# Reshaping an antibody interface on β-L-arabinobiosidase

The binder, an antibody Fv, covers a patch of β-strands and adjoining loops on β-L-arabinobiosidase (HypBA2) from Bifidobacterium longum subsp. longum. The surface is largely polar, with a proline and a tyrosine among its charged and amide side chains.

Target sequence: TNVDSASKSTTNVAKDADVTGTTYAEKDTNYPAKNAVDGKTVMESFWGTKGSENKTDTLNIKFKDGKQKIDDIRLYFYQSSSSQTISGYAEPANYKLEYQKDDGTWAPIADQVRTPNYAGANYNRIQFTPVETTTIRVTFTPQAGMAVGVKEIEAYNT

Starting design: VH: QVQLVQSGAEVKKPGASVKVSCKAFGYTFTGHGLHWVRQAPGQGLEWVGWINPNSGNTNYAQKFQGRVTMTRDTSISTAYMELSRLRSDDTAVYYCARVRWGYDAFDIWGQGTMVTVSS VL: DIQMTQSPSSVSASVGDRVTIACRASESISSYLNWYQQRPGKAPQLLIYAASRLQSGVPSRFSGSGSGTDFTLTINSLQPEDFATYYCQQSWYYPWTFGGGTKLEIK

Here is the predicted structure of the unmutated complex.
Amino acid sequence: TNVDSASKSTTNVAKDADVTGTTYAEKDTNYPAKNAVDGKTVMESFWGTKGSENKTDTLNIKFKDGKQKIDDIRLYFYQSSSSQTISGYAEPANYKLEYQKDDGTWAPIADQVRTPNYAGANYNRIQFTPVETTTIRVTFTPQAGMAVGVKEIEAYNT
Amino acid sequence: QVQLVQSGAEVKKPGASVKVSCKAFGYTFTGHGLHWVRQAPGQGLEWVGWINPNSGNTNYAQKFQGRVTMTRDTSISTAYMELSRLRSDDTAVYYCARVRWGYDAFDIWGQGTMVTVSS
Amino acid sequence: DIQMTQSPSSVSASVGDRVTIACRASESISSYLNWYQQRPGKAPQLLIYAASRLQSGVPSRFSGSGSGTDFTLTINSLQPEDFATYYCQQSWYYPWTFGGGTKLEIK
């Protein structure tokens, strides 16, 4: 039963993940949490927190195929611009990446290399010491007066 | 070697302002958040706020809102904290500290700048 | 704001002793709990991050544990250089806040 790494390196295991447990998941019928895992990075398909009264909001990603080994997460933020009809969104001031341990508790993902180091306006790549987990979550602190929009989160074993 | 070097001690009267500098060495200045933490004599540590050196965006503790301004000059890898309308209870050592992304811990601290506010 | 309650406020111990310091957060901070050591007249230095991970260059006699709201720092086989003040700090959300400190004194 020799399972090679090729099948792991090209597969986004977050696609169509169960987003149950996401805060503010269903309050905006146009921007629900499932949009962050639908495989689309276009501006019309994002999870948006505009209107949330939470100090932070958490996107919860339970992999549909159970426990996965991952070492690479990609985050795509929606950012409003002067030419956009959807306003009030910018990259978060901070985001925290965690994985769920076998005992159900959460731990920060170790040894992160972020590109860029701070939350970038669109694309963010986070590489790290591999973890084996069923579930990741990302907790976002918005910039003052702004909301957070997540076009997509992807997870890979590279 | 990675380090943060701060400006020297200041003595000020109540009502004045002080501006403390923090120069970064040995790492990419715009790649890490820079925080300010103070410590009154004989007391614990108190977070003042932070600046994103790349964007210039800031977040201040509510206690300092309206009196503190954090800035930076990326051409010389230097951050600044200015505190206005000083009071005697602003007497403290002011530290700058670098944040380690992912864990959000202060992995590098400046040596501290004593600011004394007295008449 | 998240309140960090640290106990004890001071402890008297001898070289070779085992010391445990507790830190409690007023609400869950997951594992975003850091420990710092501050020697008199010096800046704080990072000891432990992410509740249990040892900063590079810190001796293995230091360890941290906990998650959620309850955390501990343990120092095994206390050395003369360990007599200092220790602070916990949460970095879960702003404002980041510190415990009141624990002064570790020689007996």
């Amino acid at each position: 039963t020799n399972v090679d790494s090729a099948s792991k390196s090209t597969t986004n295991v977050a696609k169509d993940a169960d987003v149950t447990g996401t805060t503010y998941a269903e309050k905006d019928t146009n921007y629900p949490a499932k949009n962050a895992v639908d495989g689309k990075t276009v501006m019309e398909s994002f999870w948006g927190t505009k209107g949330s009264e939470n100090k932070t909001d958490t996107l919860n990603i339970k992999f549909k195929d159970g426990k996965q080994k991952i070492d690479d997460i990609r985050l795509y933020f929606y950012q409003s611009s002067s030419s956009q009809t959807i306003s009030g969104y910018a990259e978060p001031a901070n985001y925290k990446l965690e994985y769920q341990k076998d005992d159900g508790t959460w731990a920060p993902i170790a040894d992160q290399v972020r590109t860029p180091n701070y939350a970038g306006a669109n694309y963010n790549r986070i590489q790290f010491t591999p973890v084996e987990t069923t579930t990741i979550r990302v907790t976002f602190t918005p910039q003052a007066g702004m909301a957070v929009g997540v076009k997509e989160i992807e997870a890979y074993n590279t | 070697q990675v380090q943060l070097v701060q400006s020297g001690a200041e003595v000020k009267k109540p009502g004045a302002s002080v501006k403390v500098s923090c120069k970064a060495f040995g790492y990419t200045f715009t790649g890490h958040g820079l925080h300010w933490v103070r410590q009154a004599p004989g007391q614990g540590l108190e977070w003042v706020g932070w600046i994103n050196p790349n964007s210039g965006n800031t977040n201040y503790a509510q206690k300092f809102q309206g009196r503190v301004t954090m800035t930076r000059d990326t051409s010389i890898s230097t951050a600044y904290m200015e505190l206005s309308r000083l009071r005697s209870d602003d007497t403290a050592v002011y530290y700058c500290a670098r944040v380690r992304w992912g864990y959000d811990a202060f992995d590098i601290w400046g040596q501290g700048t004593m600011v004394t506010v007295s008449s | 704001d998240i309140q960090m309650t640290q106990s004890p406020s001071s402890v008297s111990a001898s070289v070779g002793d085992r010391v445990t310091i507790a830190c409690r957060a007023s609400e869950s901070i997951s594992s975003y709990l850091n420990w710092y050591q501050q020697r008199p007249g010096k800046a704080p230095q990072l000891l432990i991050y992410a509740a249990s991970r040892l900063q590079s260059g810190v001796p293995s006699r230091f360890s941290g544990s906990g998650s959620g709201t309850d955390f501990t720092l343990t120092i095994n086989s206390l050395q003369p250089e360990d007599f200092a003040t220790y602070y916990c700090q949460q970095s879960w959300y702003y404002p980041w806040t510190f415990g009141g400190g624990t002064k570790l004194e020689i007996k």

All structures and outcomes here are computed predictions, not measurements. Numbering is sequential along each chain. Binder residues are marked VH or VL, and unmarked residues belong to the target. Each mutant is built on, and compared with, the best design so far, called the incumbent.

## Mutant 1

With VH G33S and VL Y93T/W96Y, the binder is predicted to hold the target more firmly. VH Ser33 grazes Tyr118 and VL Tyr96 grazes Asn94 and Lys96, where their predecessors make no lasting contact. VL Thr93 gives up a hydrogen bond to Lys55, but neighbouring VL Tyr94 gains bonds to Lys55 and Asn94, which may contribute. No single change can be credited, and all three are carried forward.

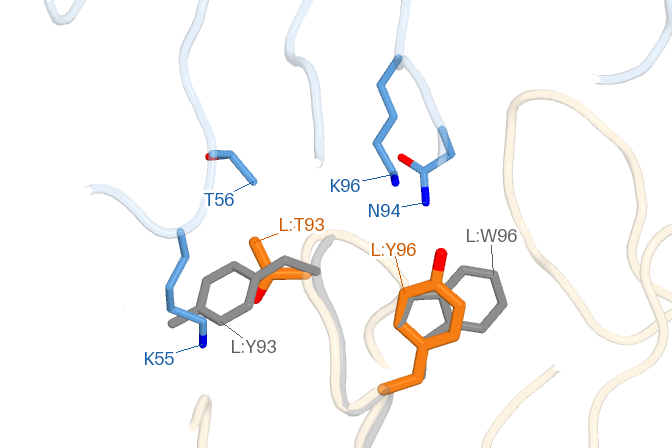
VL Y93T/W96Y beside Lys55, Thr56, Asn94 and Lys96, with old side chains gray, new ones orange and target residues blue. Only one of the repeated predictions is pictured each time, with dashes for its possible hydrogen bonds; the text follows the consensus of the predictions, so the two can differ.

## Mutant 2

If VH N57L/Y103H were made, predicted binding would be about the same. VH Leu57 trades a hydrogen bond to Gln143 for packing against it and Ala93. VH His103 loses the tyrosine's hold on Pro108 and the Ile109 and Asp111 backbone. New contacts elsewhere, including VH Trp101 against Arg114, may compensate. The incumbent stays.

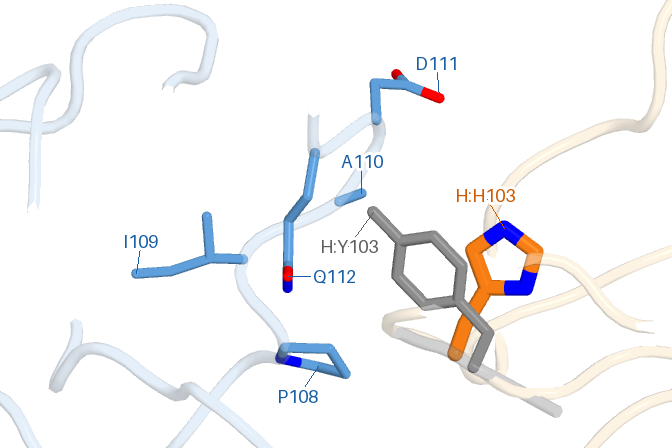
VH Y103H beside the target stretch from Pro108 to Gln112.

## Mutant 3

Following VH S33A/N57D, the target is expected to be bound about as well as by the incumbent, which stays. VH Asp57 loses the bond to Gln143 and sits near the like-charged Glu91. A new hydrogen bond from the VH Ala33 backbone to Tyr118 may offset this.

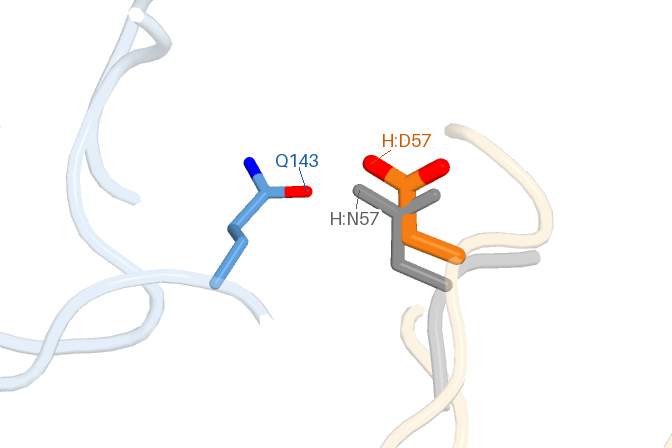
VH N57D beside target Gln143.

## Mutant 4

With VH R100Y/W101Y, the modelled binder holds the target slightly more firmly. VH Tyr101 lies against Asn117 and Tyr118 just as tryptophan does, and neither residue at VH position 100 keeps contact with the target. The contacts leave the gain unexplained. Both changes enter the incumbent.

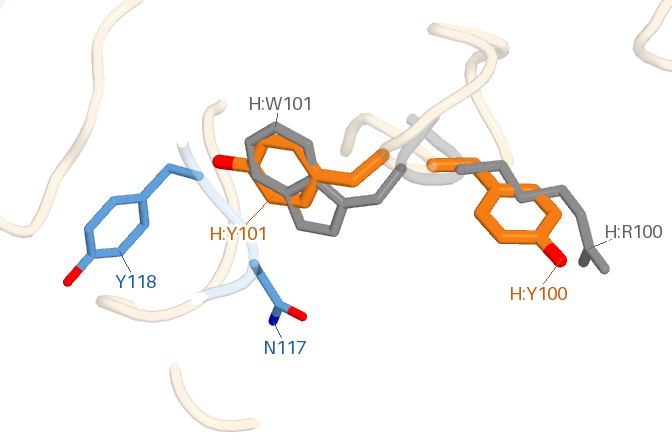
VH R100Y/W101Y with target Asn117 and Tyr118.

## Mutant 5

If VH S33A/N59I/Y101W were made, computed binding would be essentially untouched. VH Trp101 keeps Asn117 but leaves Tyr118, while VL Trp92 picks up Glu98. VH position 59 merely shifts a glancing contact from Ala144 to Ala93, and VH position 33 remains unengaged. Nothing is kept.

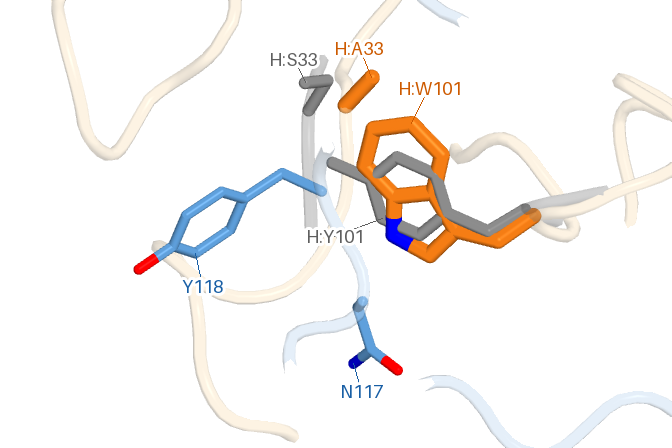
VH S33A/Y101W with target Asn117 and Tyr118.

## Mutant 6

Following VH S33A/V99L/Y101W, the target is predicted to be bound slightly worse than by the incumbent. VH Trp101 again leaves Tyr118, though it bonds to the Asn117 backbone. Since mutant 5 tolerates the other two changes, VH Leu99 is a suspect. Like valine it has no lasting target contact, so any effect is probably indirect. The incumbent stays.

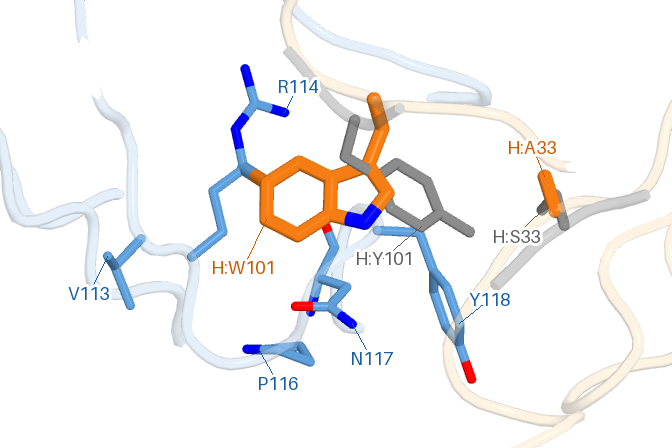
VH S33A/Y101W with target Arg114, Pro116, Asn117 and Tyr118.

## Mutant 7

With VH S33A/N54R/Y100W, the binder is expected to hold the target about as firmly. VH Arg54 reproduces the asparagine's hydrogen bond and packing with Tyr118, and the other two positions stay unengaged. The salt bridge from VL Arg53 to Asp111 disappears without evident net cost. The changes are dropped.

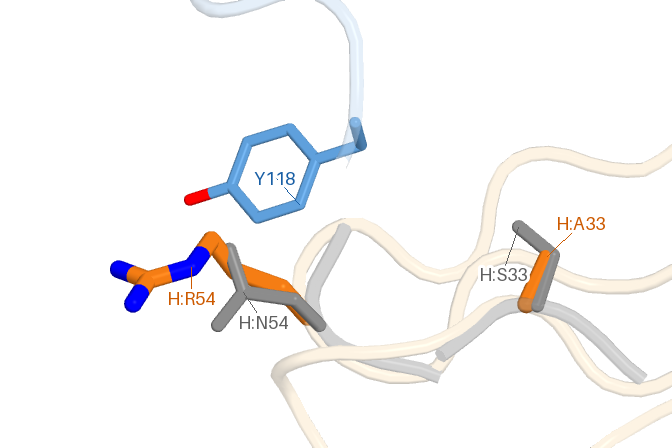
VH S33A/N54R with target Tyr118.

## Mutant 8

If VH S33A/Y100W/G102A were made, modelled binding would hardly move. VH Ala102 rests against Gln112, which glycine only brushes, and VH Trp100 just reaches it. VH Tyr103 loses its packing with Pro108, so gains and losses may cancel. The incumbent stays.

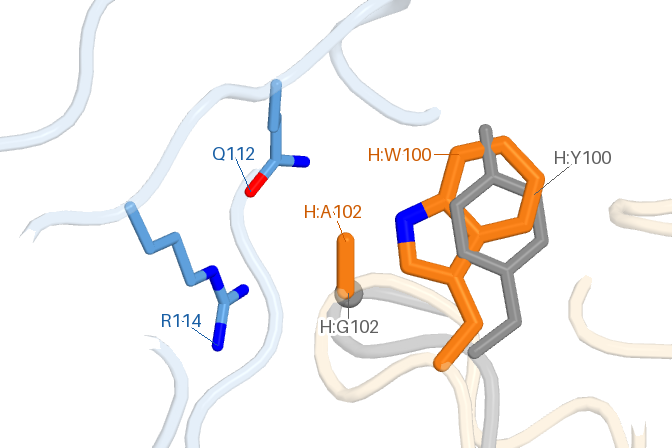
VH Y100W/G102A beside target Gln112 and Arg114.

## Mutant 9

Following VH G31S/H32Y/Y101H/G102A and VL T93Y, predicted binding roughly matches the incumbent's. VH Tyr32, VH Ala102 and VL Tyr93 turn glancing contacts into packing against Asn117, Gln112 and Thr56, respectively, while VH Ser31 and VH His101 preserve existing contacts. Losing the VH Asn57 bond to Gln143 and the VL Arg53 bridge to Asp111 may balance the gains. Nothing is kept.

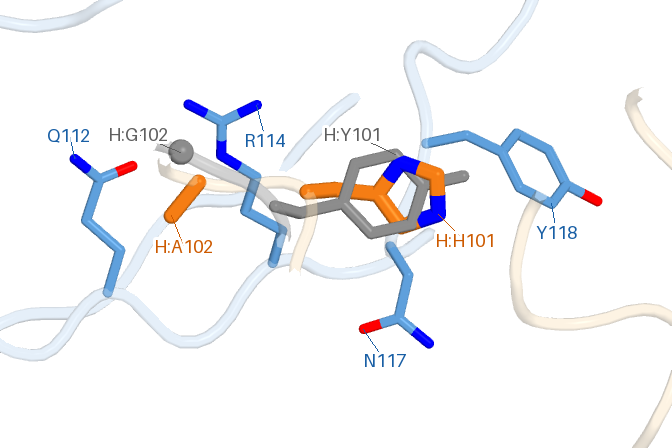
VH Y101H/G102A with target Gln112, Arg114, Asn117 and Tyr118.

## Mutant 10

With VH H32Y/S33F/Y101H/G102A, the binder is predicted to hold the target slightly more firmly. Unlike serine, VH Phe33 packs against Tyr118, as VH Asn54 withdraws from it. The other three changes repeat their contacts from mutant 9, and VH Tyr100 and VH Tyr103 gain hydrogen bonds to the Gln112 backbone. The new aromatic pairing plausibly helps, though no mutant isolates it. All four changes enter the incumbent.

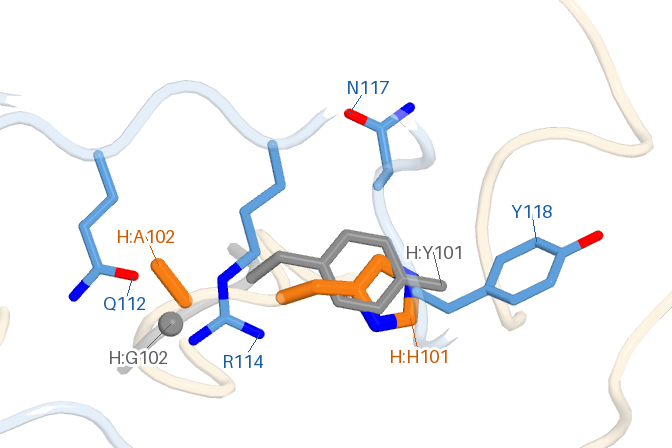
VH Y101H/G102A beside target Gln112, Arg114, Asn117 and Tyr118.

## Mutant 11

If VH F33W/V99I/Y100W were made, computed binding would be slightly compromised. VH Trp33 adds contact with Ala93, but VH Asn52 leaves Tyr118, perhaps crowded by the larger ring. VH Trp100 loses the tyrosine's bond to the Gln112 backbone. The incumbent stays.

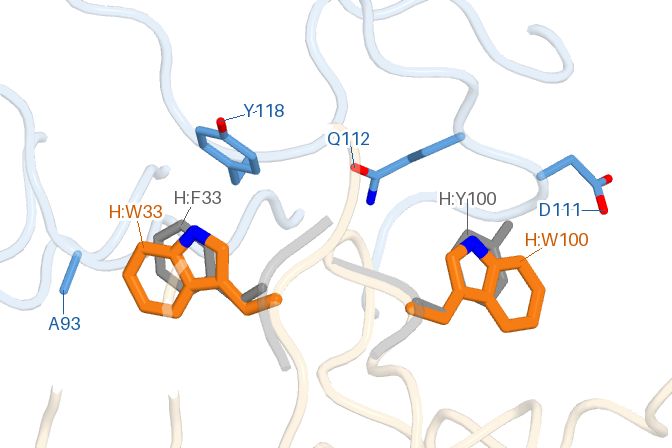
VH F33W/Y100W with target Ala93, Asp111, Gln112 and Tyr118.

## Mutant 12

Following VL Y94Q, the target is expected to be bound worse than by the incumbent. The backbone bond to Lys55 survives, but glutamine neither bonds to Asn94 nor packs against Thr141. VH Tyr100 and VH Tyr103 also lose their bonds to Gln112. VH Asp104 gains Asn94 and Lys96, apparently not enough to compensate. The change is dropped.

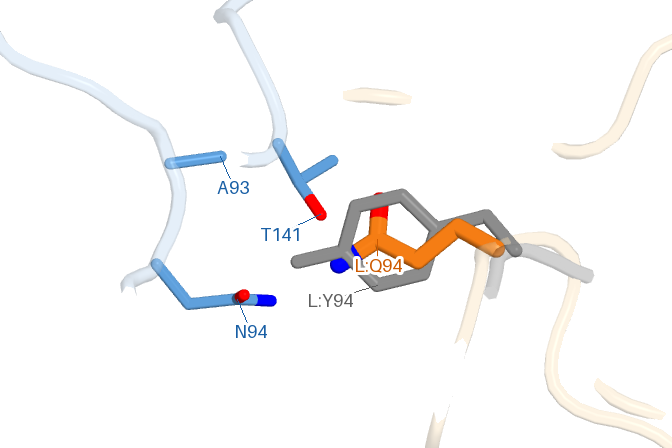
VL Y94Q beside target Ala93, Asn94 and Thr141.

## Mutant 13

With VH G31S/V99I/Y100W, the modelled binder holds the target about as firmly. VH Ser31 keeps glycine's backbone bond to Asn117, VH Ile99 stays unengaged, and VH Trp100 loses Gln112, while VH Asn54 regains its bond to Tyr118. Tolerance of VH V99I/Y100W here points to VH Trp33 as the likelier liability in mutant 11. The incumbent stays.

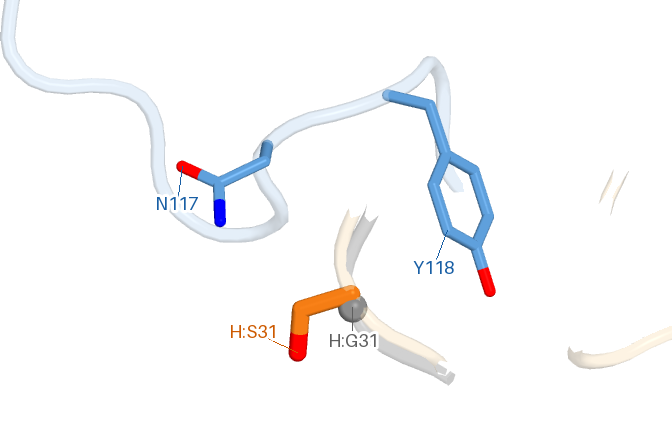
VH G31S beside target Asn117 and Tyr118.

## Mutant 14

If VL Y94T were made, predicted binding would be compromised. Like glutamine, threonine keeps the backbone bond to Lys55 but loses Asn94 and Thr141. Polarity alone seems insufficient: tyrosine's ring probably supplies both a packing surface and the reach to place its hydroxyl. The change is dropped.

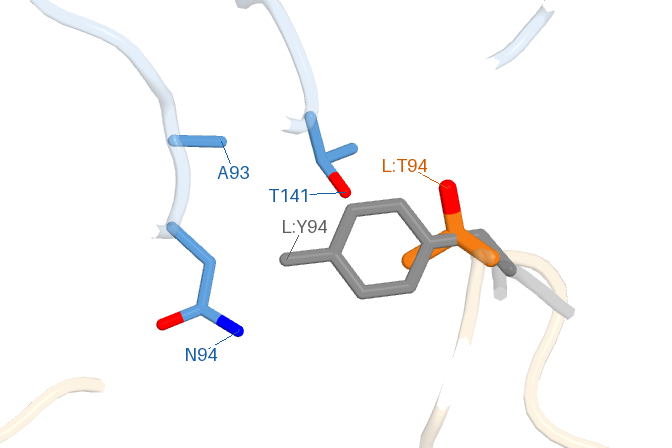
VL Y94T beside target Ala93, Asn94 and Thr141.

## The final design

Mutant 10 is the overall best and is predicted to bind far better than the starting design. Relative to that design, it carries VH H32Y/G33F/R100Y/W101H/G102A and VL Y93T/W96Y.

Final sequence: VH: QVQLVQSGAEVKKPGASVKVSCKAFGYTFTGYFLHWVRQAPGQGLEWVGWINPNSGNTNYAQKFQGRVTMTRDTSISTAYMELSRLRSDDTAVYYCARVYHAYDAFDIWGQGTMVTVSS VL: DIQMTQSPSSVSASVGDRVTIACRASESISSYLNWYQQRPGKAPQLLIYAASRLQSGVPSRFSGSGSGTDFTLTINSLQPEDFATYYCQQSWTYPYTFGGGTKLEIK

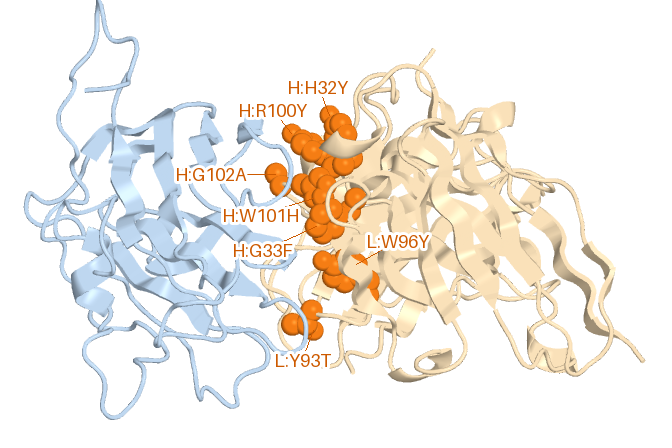
The final complex, with the target pale blue, the binder pale orange and side chains that differ from the start as orange spheres.

## What this target wants

The predictions most clearly favor tyrosine at VL position 94, bonding to Asn94 and lying against Thr141. Nearby, VL Tyr96 also bonds to Asn94, while VL Tyr32 and VL Trp92 cover the strands around Lys96, though these last two are never varied.

On the loops, they favor rings around Asn117 and Tyr118 (VH Tyr32, VH Phe33 and VH His101) with a small VH Ala102 against Gln112, a combination supported only as a group. VH Tyr100 and VH Tyr103 bond to exposed target backbone, yet each can be replaced alongside other changes without predicted loss.

They disfavor glutamine or threonine at VL position 94 and, more tentatively, tryptophan at VH position 33 and leucine at VH position 99. Added contacts often come with losses elsewhere, so extra packing alone does not ensure better predicted binding.